# Shaping a minibinder against a radical SAM protein

The starting design was a 63-residue minibinder that lay with its first strand paired along a strand of its target, a radical SAM protein from Clostridiaceae, and its third helix against a target helix.

Target sequence: MPCGINNLLIGGYNDSREEIERLCSWIAEIDKNIPLHLSRYYPTYKFNAPATAVESIIRAREIAKKYLNYVYIGNVSNIDNSTYCPRCNNILVERKGYATRVLVDSNKCPDCGETIKIII

Starting binder sequence: PPGAILHIARIDGEPFLGIQLPGERAFELTPYDSAERFLRAHRKASEDEALKAVVRRFFEQNQ

Here is the predicted structure of the unmutated complex.
Amino acid sequence: MPCGINNLLIGGYNDSREEIERLCSWIAEIDKNIPLHLSRYYPTYKFNAPATAVESIIRAREIAKKYLNYVYIGNVSNIDNSTYCPRCNNILVERKGYATRVLVDSNKCPDCGETIKIII
Amino acid sequence: PPGAILHIARIDGEPFLGIQLPGERAFELTPYDSAERFLRAHRKASEDEALKAVVRRFFEQNQ
Repeated sequence: MPCGINNLLIGGYNDSREEIERLCSWIAEIDKNIPLHLSRYYPTYKFNAPATAVESIIRAREIAKKYLNYVYIGNVSNIDNSTYCPRCNNILVERKGYATRVLVDSNKCPDCGETIKIII
Repeated sequence: PPGAILHIARIDGEPFLGIQLPGERAFELTPYDSAERFLRAHRKASEDEALKAVVRRFFEQNQ
């Protein structure tokens, strides 16, 4: 399994549609199955900017899903971070708060047979 | 399986990177001007060929 990528989204700096598509395009050229995390910036890092709007991060995830098979949101509470089949959108791993429930018993989607490339 | 996580952000065109190896809780997101400078600063990460390829491609896509 190759590494995962976390992109820290900072409002007004790197959260435009064009920037998200450019990011996801080069990741997809390597491997569409690389897990991408899109994380909310908070001012506690070495850069003083407002915390990123949650709506902007959700939009970025929707854009990224057009390019990549596994996209997650970081640093946002009460967000759906379940893993879904990239072909048919069947839920494979349910995540609620800190609880995780694996809903499959093989590396194949039970609904459509798509090979699941991410470790659950 | 769990693996390294490459953390990135582009701020005013400047690439910031950090690496979080398996089992590590913390990382630093700092600017680098080349893949070679990043990899030289992170010797354990430079031993992972898949990670090195991703880092190099990230810098190549800044054209």

All structures and effects on binding described here were computed by a predictive model, not measured.

Binder A4, L6 and I8 formed backbone hydrogen bonds with target G4, N6 and L8. Farther along, binder R10 made a salt bridge with target E19, and binder I11 rested against target I10, Y13 and F47. From the binder's third helix, V54, R57, F58 and Q61 gathered around target W26.

## Step 1. L6->K and I8->H

Both mutations fell in the binder's pairing strand, where I8 also packed against target I5 and N7. Carrying L6->K and I8->H, the modelled complex appeared far less stable than the starting design, which remained the running best.

The binder shifted. Its H8 kept the backbone bonds, but those at positions 4 and 6 disappeared. Polar side chains probably suited this partly hydrophobic seam poorly, though neither mutation was tested alone.

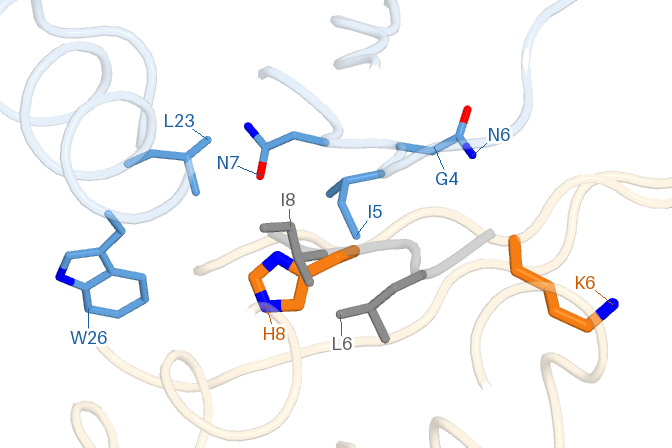
Binder L6->K and I8->H near target I5, N6, N7 and W26, with old side chains gray, new ones orange and target residues blue. These views use one predicted model apiece and draw its polar contacts as dashes; some don't hold up in repeat predictions, and the text doesn't count them.

## Step 2. A4->V and F58->R

Binder A4 bonded to the backbone of target G4, and binder F58 lay against target W26. The variant with A4->V and F58->R, modelled with the target, was seemingly a weaker binder and was dropped.

Both contacts persisted, so the contacts alone did not explain the loss. A charged arginine may have been a poorer neighbour for tryptophan than a phenyl ring.

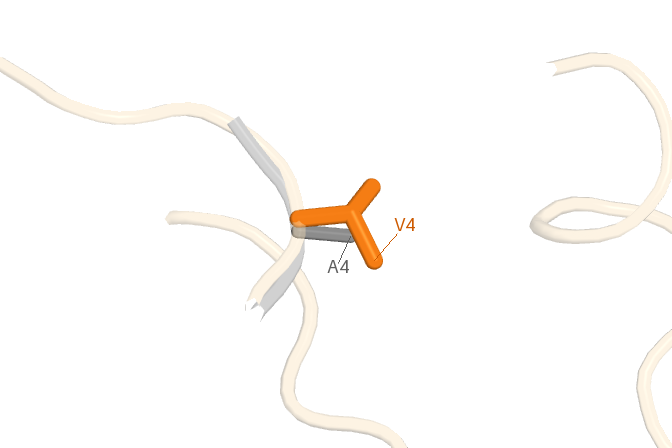
Binder A4->V, with no target residue close enough to be drawn.

## Step 3. R10->Y and D12->L

Binder R10 paired with target E19 and made a backbone hydrogen bond with target N14, while D12, in the following binder loop, touched target Y13. As far as predicted binding went, R10->Y with D12->L was detrimental, and the starting design stood.

Binder L12 still met target Y13, but Y10 merely leaned on target N14. Giving up the arginine's polar interactions was a plausible cost.

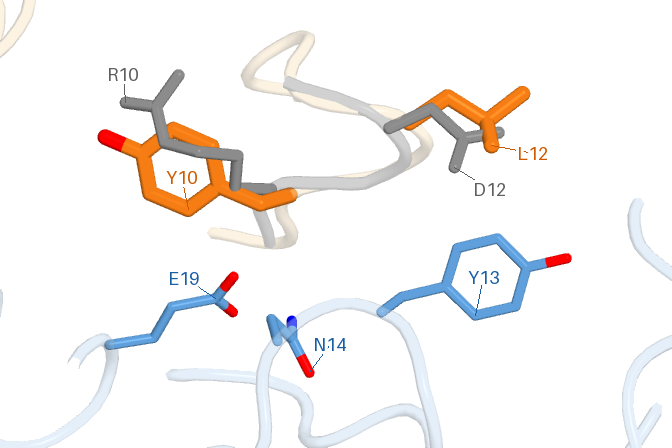
Binder R10->Y and D12->L beside target Y13, N14 and E19.

## Step 4. I11->V and A53->R

Binder I11 sat on target I10, Y13 and F47, whereas A53, in the third helix, had no steady partner. With I11->V and A53->R, the complex was predicted to be more stable, and this variant became the running best.

The smaller V11 retained target Y13 and F47, and R53 only grazed target I30. Elsewhere, binder F16 reached target F47, and binder L29 gained a backbone hydrogen bond with target K46. Valine may have let this region settle closer, although its share could not be separated from the arginine's.

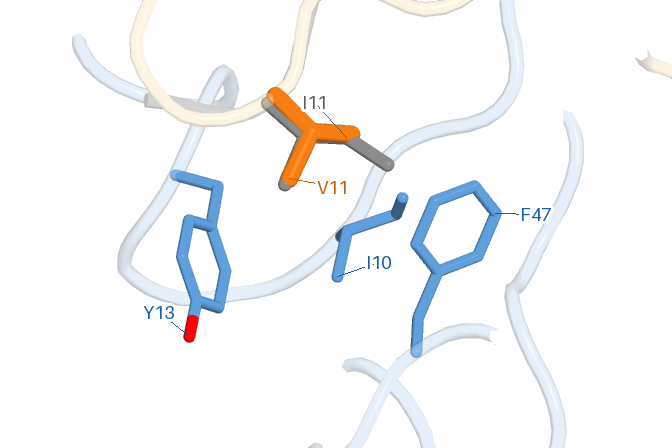
Binder I11->V among target I10, Y13 and F47.

## Step 5. P1->Q and L6->F

The binder's terminal P1 brushed target I119, and its L6 paired with the backbone of target G4 and N6. The P1->Q, L6->F variant was modelled as a stronger binder, and both mutations were carried forward.

Neither position changed partners. However, binder I5 and A9 gained packing against target I5 and L8 respectively, and binder R10 renewed its bridge to target E19, while binder I8 left target I5 and N7. The benefit may have come indirectly, through a reseating of the strand.

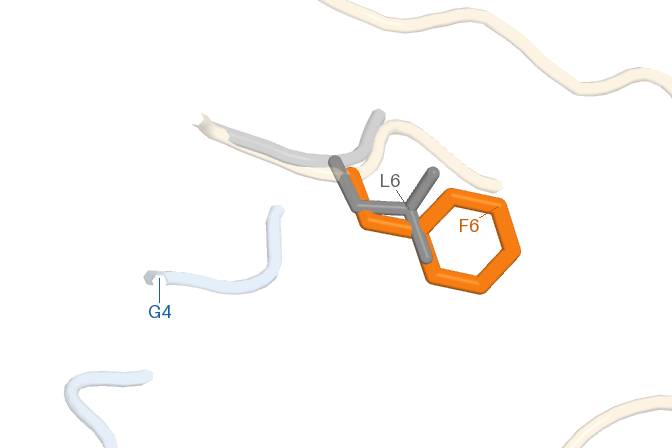
Binder L6->F next to target G4.

## Step 6. I8->H, L29->Y and Q61->K

Binder I8 and Q61 both touched target W26, and the binder loop residue L29 hydrogen-bonded with target K46. For predicted binding, the combination of I8->H, L29->Y and Q61->K was severely detrimental and was not kept.

No reliable pose emerged, leaving no contacts to interpret. Histidine at position 8 had now featured in two large losses, suggesting a preference for a nonpolar residue without proving it.

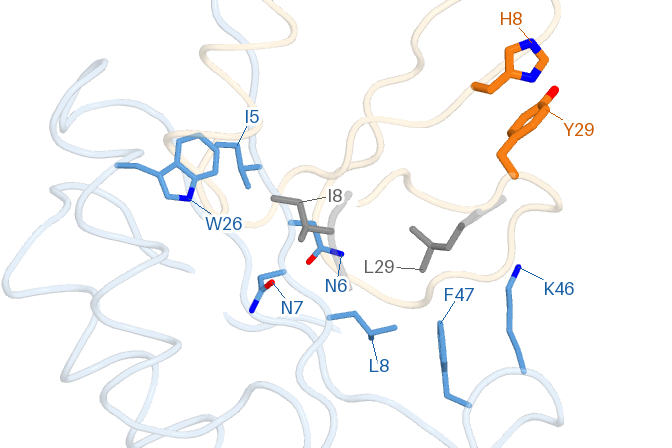
Binder I8->H and L29->Y, laid onto the earlier design's pose, near target I5, W26, K46 and F47.

## Step 7. G3->M, F16->W and V54->I

Binder G3 scarcely reached target P2 and I119. In the binder's second strand F16 met target F47, and in its third helix V54 met target C3, I5 and W26. Carrying G3->M, F16->W and V54->I, the computed complex appeared more stable than the running best and replaced it.

Binder M3 spread across target P2, C3, G4, P35 and I119, while W16 covered target K46 as well as F47. Binder I54 kept target C3 and W26, and binder Q1, A4 and P22 gained contacts at the target's amino terminus. Larger side chains probably buried more surface, though no single mutation could be credited.

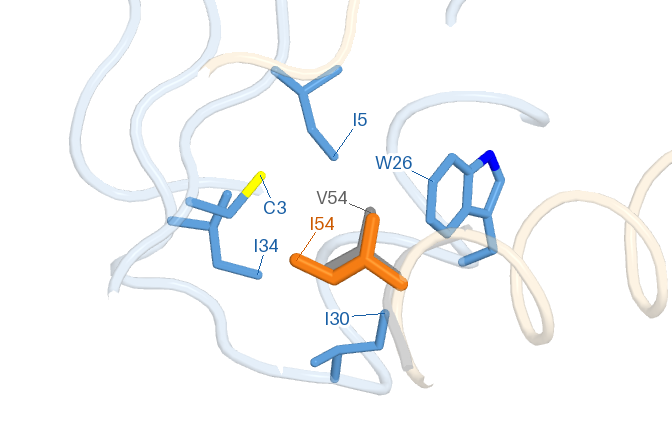
Binder V54->I amid target C3, I5, W26, I30 and I34.

## Step 8. I8->F, A50->R and R57->K

Binder I8 touched target W26, A50 skimmed target M1, and R57 bridged to target E29 while resting on target I30. Modelled in complex, the variant with I8->F, A50->R and R57->K seemed a weaker binder and was set aside.

Binder F8 reached target I5, N7, L23 and W26, R50 formed a salt bridge with target D31, and K57 preserved the one with target E29. Yet binder M3 lost target G4 and I119. That loosening, or the loss of arginine's broad guanidinium group at position 57, may have outweighed the additions.

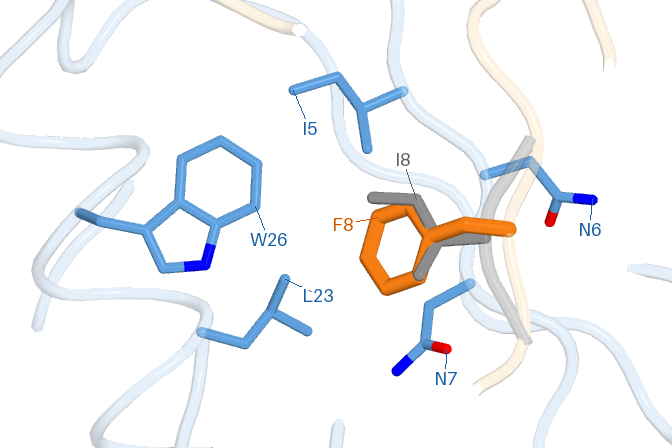
Binder I8->F with target I5, N7, L23 and W26.

## Step 9. I8->F, D48->H and A50->R

Binder I8 lay against target W26, while the loop residue D48 hydrogen-bonded to the backbone of target M1, which binder A50 grazed. As far as computed binding went, I8->F with D48->H and A50->R was neutral, so the running best stayed.

Binder F8 met target I5, N7 and L23, H48 rested on target M1, and R50 again bridged to target D31. Comparison with step 8 pointed toward lysine at position 57 as the liability there, although position 48 also differed.

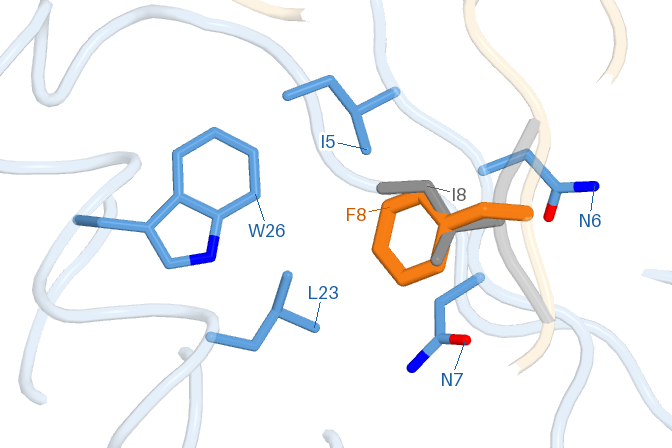
Binder I8->F near target I5, N6, N7, L23 and W26.

## Step 10. I8->F and L51->I

Binder I8 contacted target W26, and L51, in the third helix, contacted target C3. Carrying I8->F and L51->I, the modelled complex appeared about as stable as the running best, which was retained.

Binder I51 kept target C3, as might be expected of leucine's isomer, and F8 added target I5, N7 and L23. Binder Q1 and A9 lost target P2 and F47 respectively, so gains and losses perhaps cancelled.

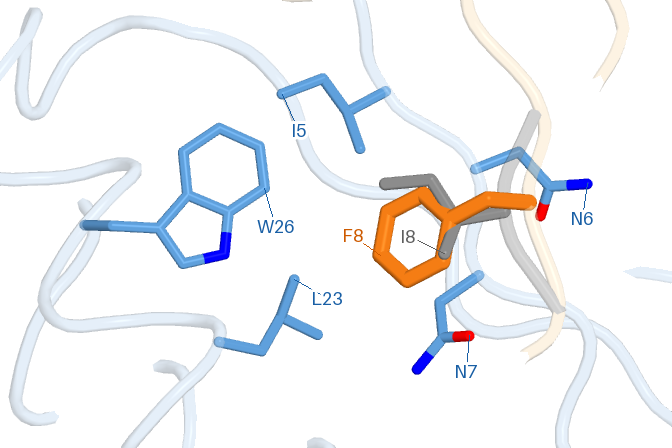
Binder I8->F alongside target I5, N7, L23 and W26.

## Step 11. I8->F and Q61->M

Binder I8 and Q61 approached target W26 from strand and helix respectively. The I8->F, Q61->M variant was predicted to bind more weakly and was discarded.

Binder M61 still touched target W26, whereas F8 lay on target I5, N7 and L23. Binder L29 lost its packing with target Y45. Since F8 had appeared in neutral variants, suspicion fell on methionine or the pairing, but the contacts offered no clear mechanism.

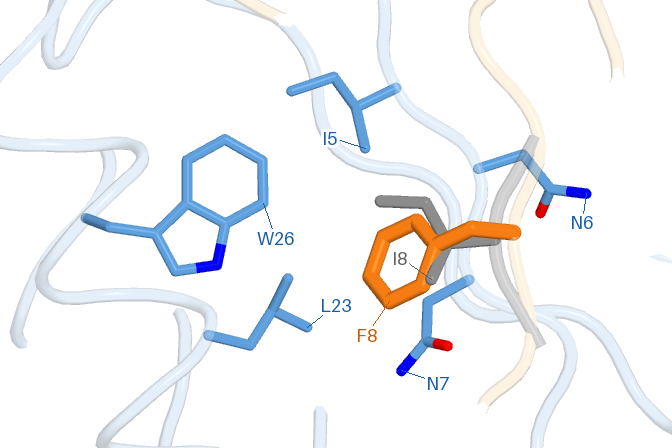
Target I5, N7, L23 and W26 around binder I8->F.

## Step 12. I8->F and D48->H

Binder I8 packed against target W26, and binder D48 bonded to the backbone of target M1. In terms of predicted binding, I8->F with D48->H was neutral, and neither was adopted.

Binder F8 again broadened its packing, and H48 replaced the hydrogen bond with simple contact. This variant differed from step 9 only in lacking A50->R, so the salt bridge to target D31 had apparently added little, perhaps because water competed for both charges.

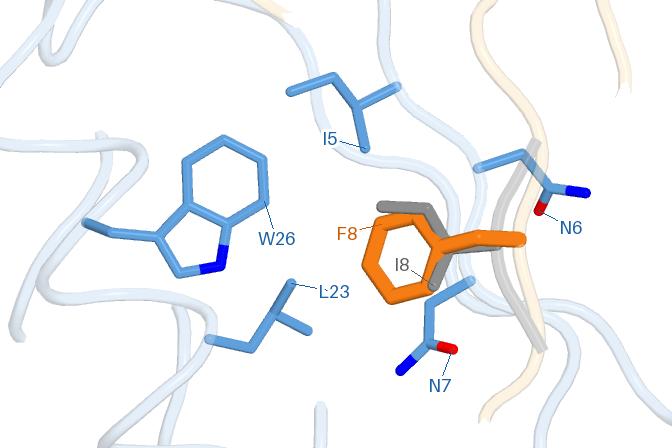
Binder I8->F beside target I5, N6, N7, L23 and W26.

## Step 13. A9->L and L29->F

Binder A9 touched target L8 and F47, and binder L29 made backbone hydrogen bonds with target Y45 and K46. With A9->L and L29->F, the computed complex appeared about as stable as the running best and did not displace it.

Binder L9 met target L8 and I10, F29 had no lasting contact, and R10 lost its bridge to target E19. Renewed packing of binder I8 against target I5 and N7 may have compensated. Neither the loop's bonds nor that bridge seemed indispensable here.

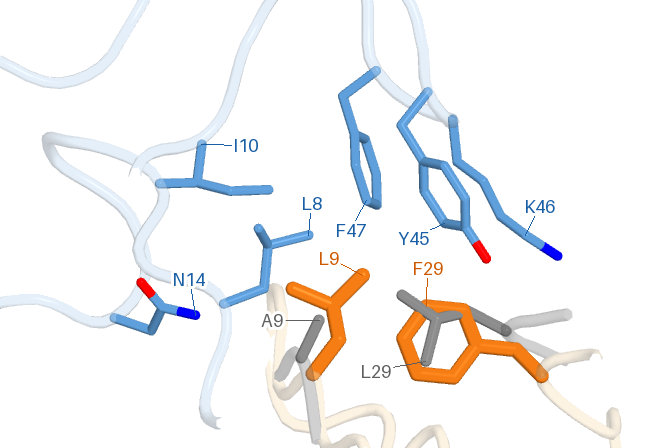
Binder A9->L and L29->F with target L8, I10, Y45, K46 and F47.

## Step 14. A4->Q, D48->Q and F58->V

Binder A4 paired with the backbone of target P2 and G4, D48 bonded to target M1, and F58 lay on target W26. The variant bearing A4->Q, D48->Q and F58->V was modelled as a far weaker binder and was rejected.

It could not be placed on the target with confidence. As in step 2, positions 4 and 58 had changed together, suggesting that the small alanine, the aromatic ring or both mattered.

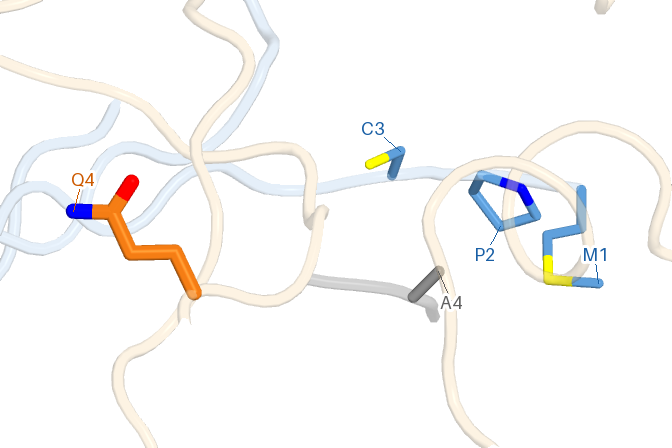
Binder A4->Q, laid onto the earlier design's pose, near target M1, P2 and C3.

## Step 15. I5->Q and Q61->V

Binder I5 only skimmed the target strand from C3 to N6, and binder Q61 touched target W26. As far as modelled binding went, I5->Q with Q61->V was neutral, leaving the running best unchanged.

Binder Q5 settled against target G4, and V61 kept target W26. Position 5 probably tolerated a polar residue because it was so lightly engaged, and position 61 evidently did not require glutamine.

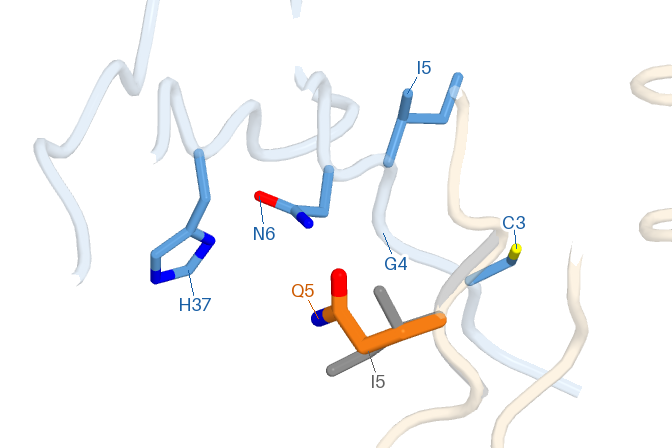
Binder I5->Q beside target C3, G4, I5, N6 and H37.

## Step 16. F6->I and D12->L

Binder F6 paired with target G4 and N6, and binder D12 touched target Y13. Carrying F6->I and D12->L, the predicted complex appeared about as stable as the running best, which stayed in place.

Both positions kept their contacts, consistent with position 6 acting mainly through its backbone. The tolerance of L12 also suggested that R10->Y had been the costlier mutation in step 3, albeit in a different background.

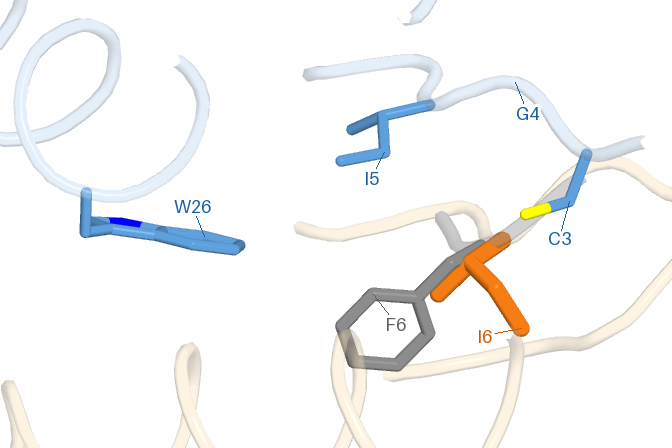
Binder F6->I near target C3, G4, I5 and W26.

## Step 17. V11->A and R53->I

Binder V11 nestled against target Y13 and F47, while binder R53 hardly reached target I30. The V11->A, R53->I variant, modelled with the target, was seemingly a much weaker binder and was not kept.

No dependable pose was obtained. Since isoleucine and valine had both served at position 11, alanine was perhaps too small to engage the aromatic rings, although an effect of losing binder R53 could not be excluded.

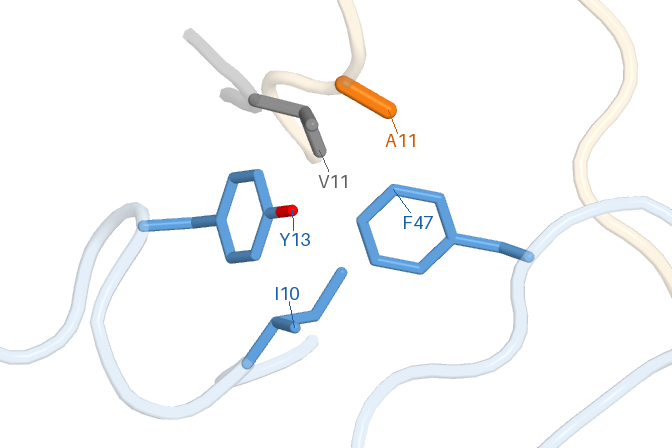
Binder V11->A among target I10, Y13 and F47.

## Step 18. W16->R and R57->Y

Binder W16 covered target K46 and F47, and binder R57 engaged target E29 and I30. For predicted binding, W16->R with R57->Y was strongly detrimental, and the running best stood.

The binder's placement was uncertain. Judging from the earlier pose, one mutation would have brought positive charge toward target K46, and the other would have removed the countercharge for target E29. Either could have contributed.

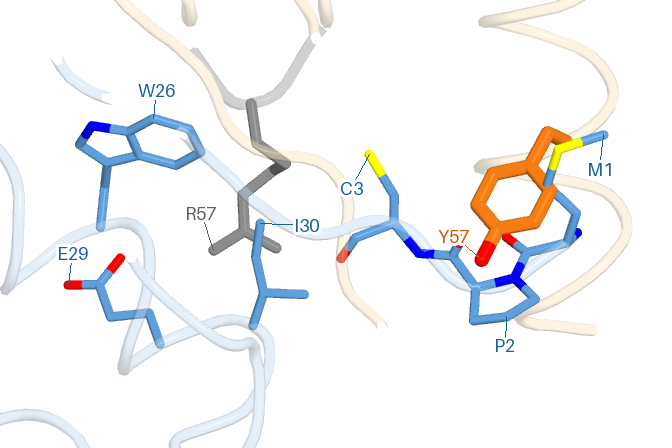
Binder R57->Y, laid onto the earlier design's pose, with target W26, E29 and I30.

## The final design and what the target favored

The best design overall arose in step 7 and was predicted to bind far better than the start, with a confidently modelled interface. It carried P1->Q, G3->M, L6->F, I11->V, F16->W, A53->R and V54->I.

Final binder sequence: QPMAIFHIARVDGEPWLGIQLPGERAFELTPYDSAERFLRAHRKASEDEALKRIVRRFFEQNQ

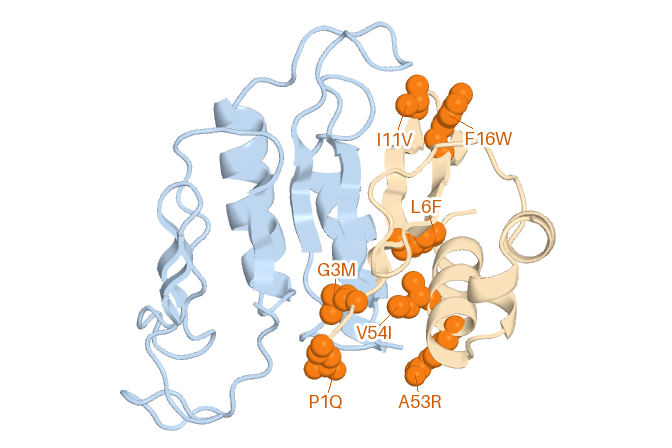
The whole final complex, with the target pale blue, the binder pale orange and side chains that differ from the start as orange spheres.

Because mutations always came in groups, preferences at single positions remained inferences. The predictions favored a binder strand paired with the target's backbone through positions 4, 6 and 8, with alanine at 4 and hydrophobic residues at 6 and 8. At one end they favored methionine at binder position 3, spread over the target's amino terminus. At the other they favored valine at 11 against target Y13 and F47, an aromatic residue at 16 against target K46 and F47, and arginine at 10 near target E19.

On the binder's third helix, the favored arrangement placed aliphatic residues at 51 and 54 against target C3, phenylalanine at 58 against target W26, and arginine at 57 opposite target E29. Arginine at 53 accompanied a gain despite making little contact.

The predictions disfavored combinations that put polar residues at binder positions 6 or 8, shrank 11 to alanine, enlarged 4 while removing the ring at 58, put arginine at 16, or replaced the arginines at 10 or 57. Extra contacts alone were not enough, since neither phenylalanine at 8 nor a new salt bridge from 50 came with a predicted gain.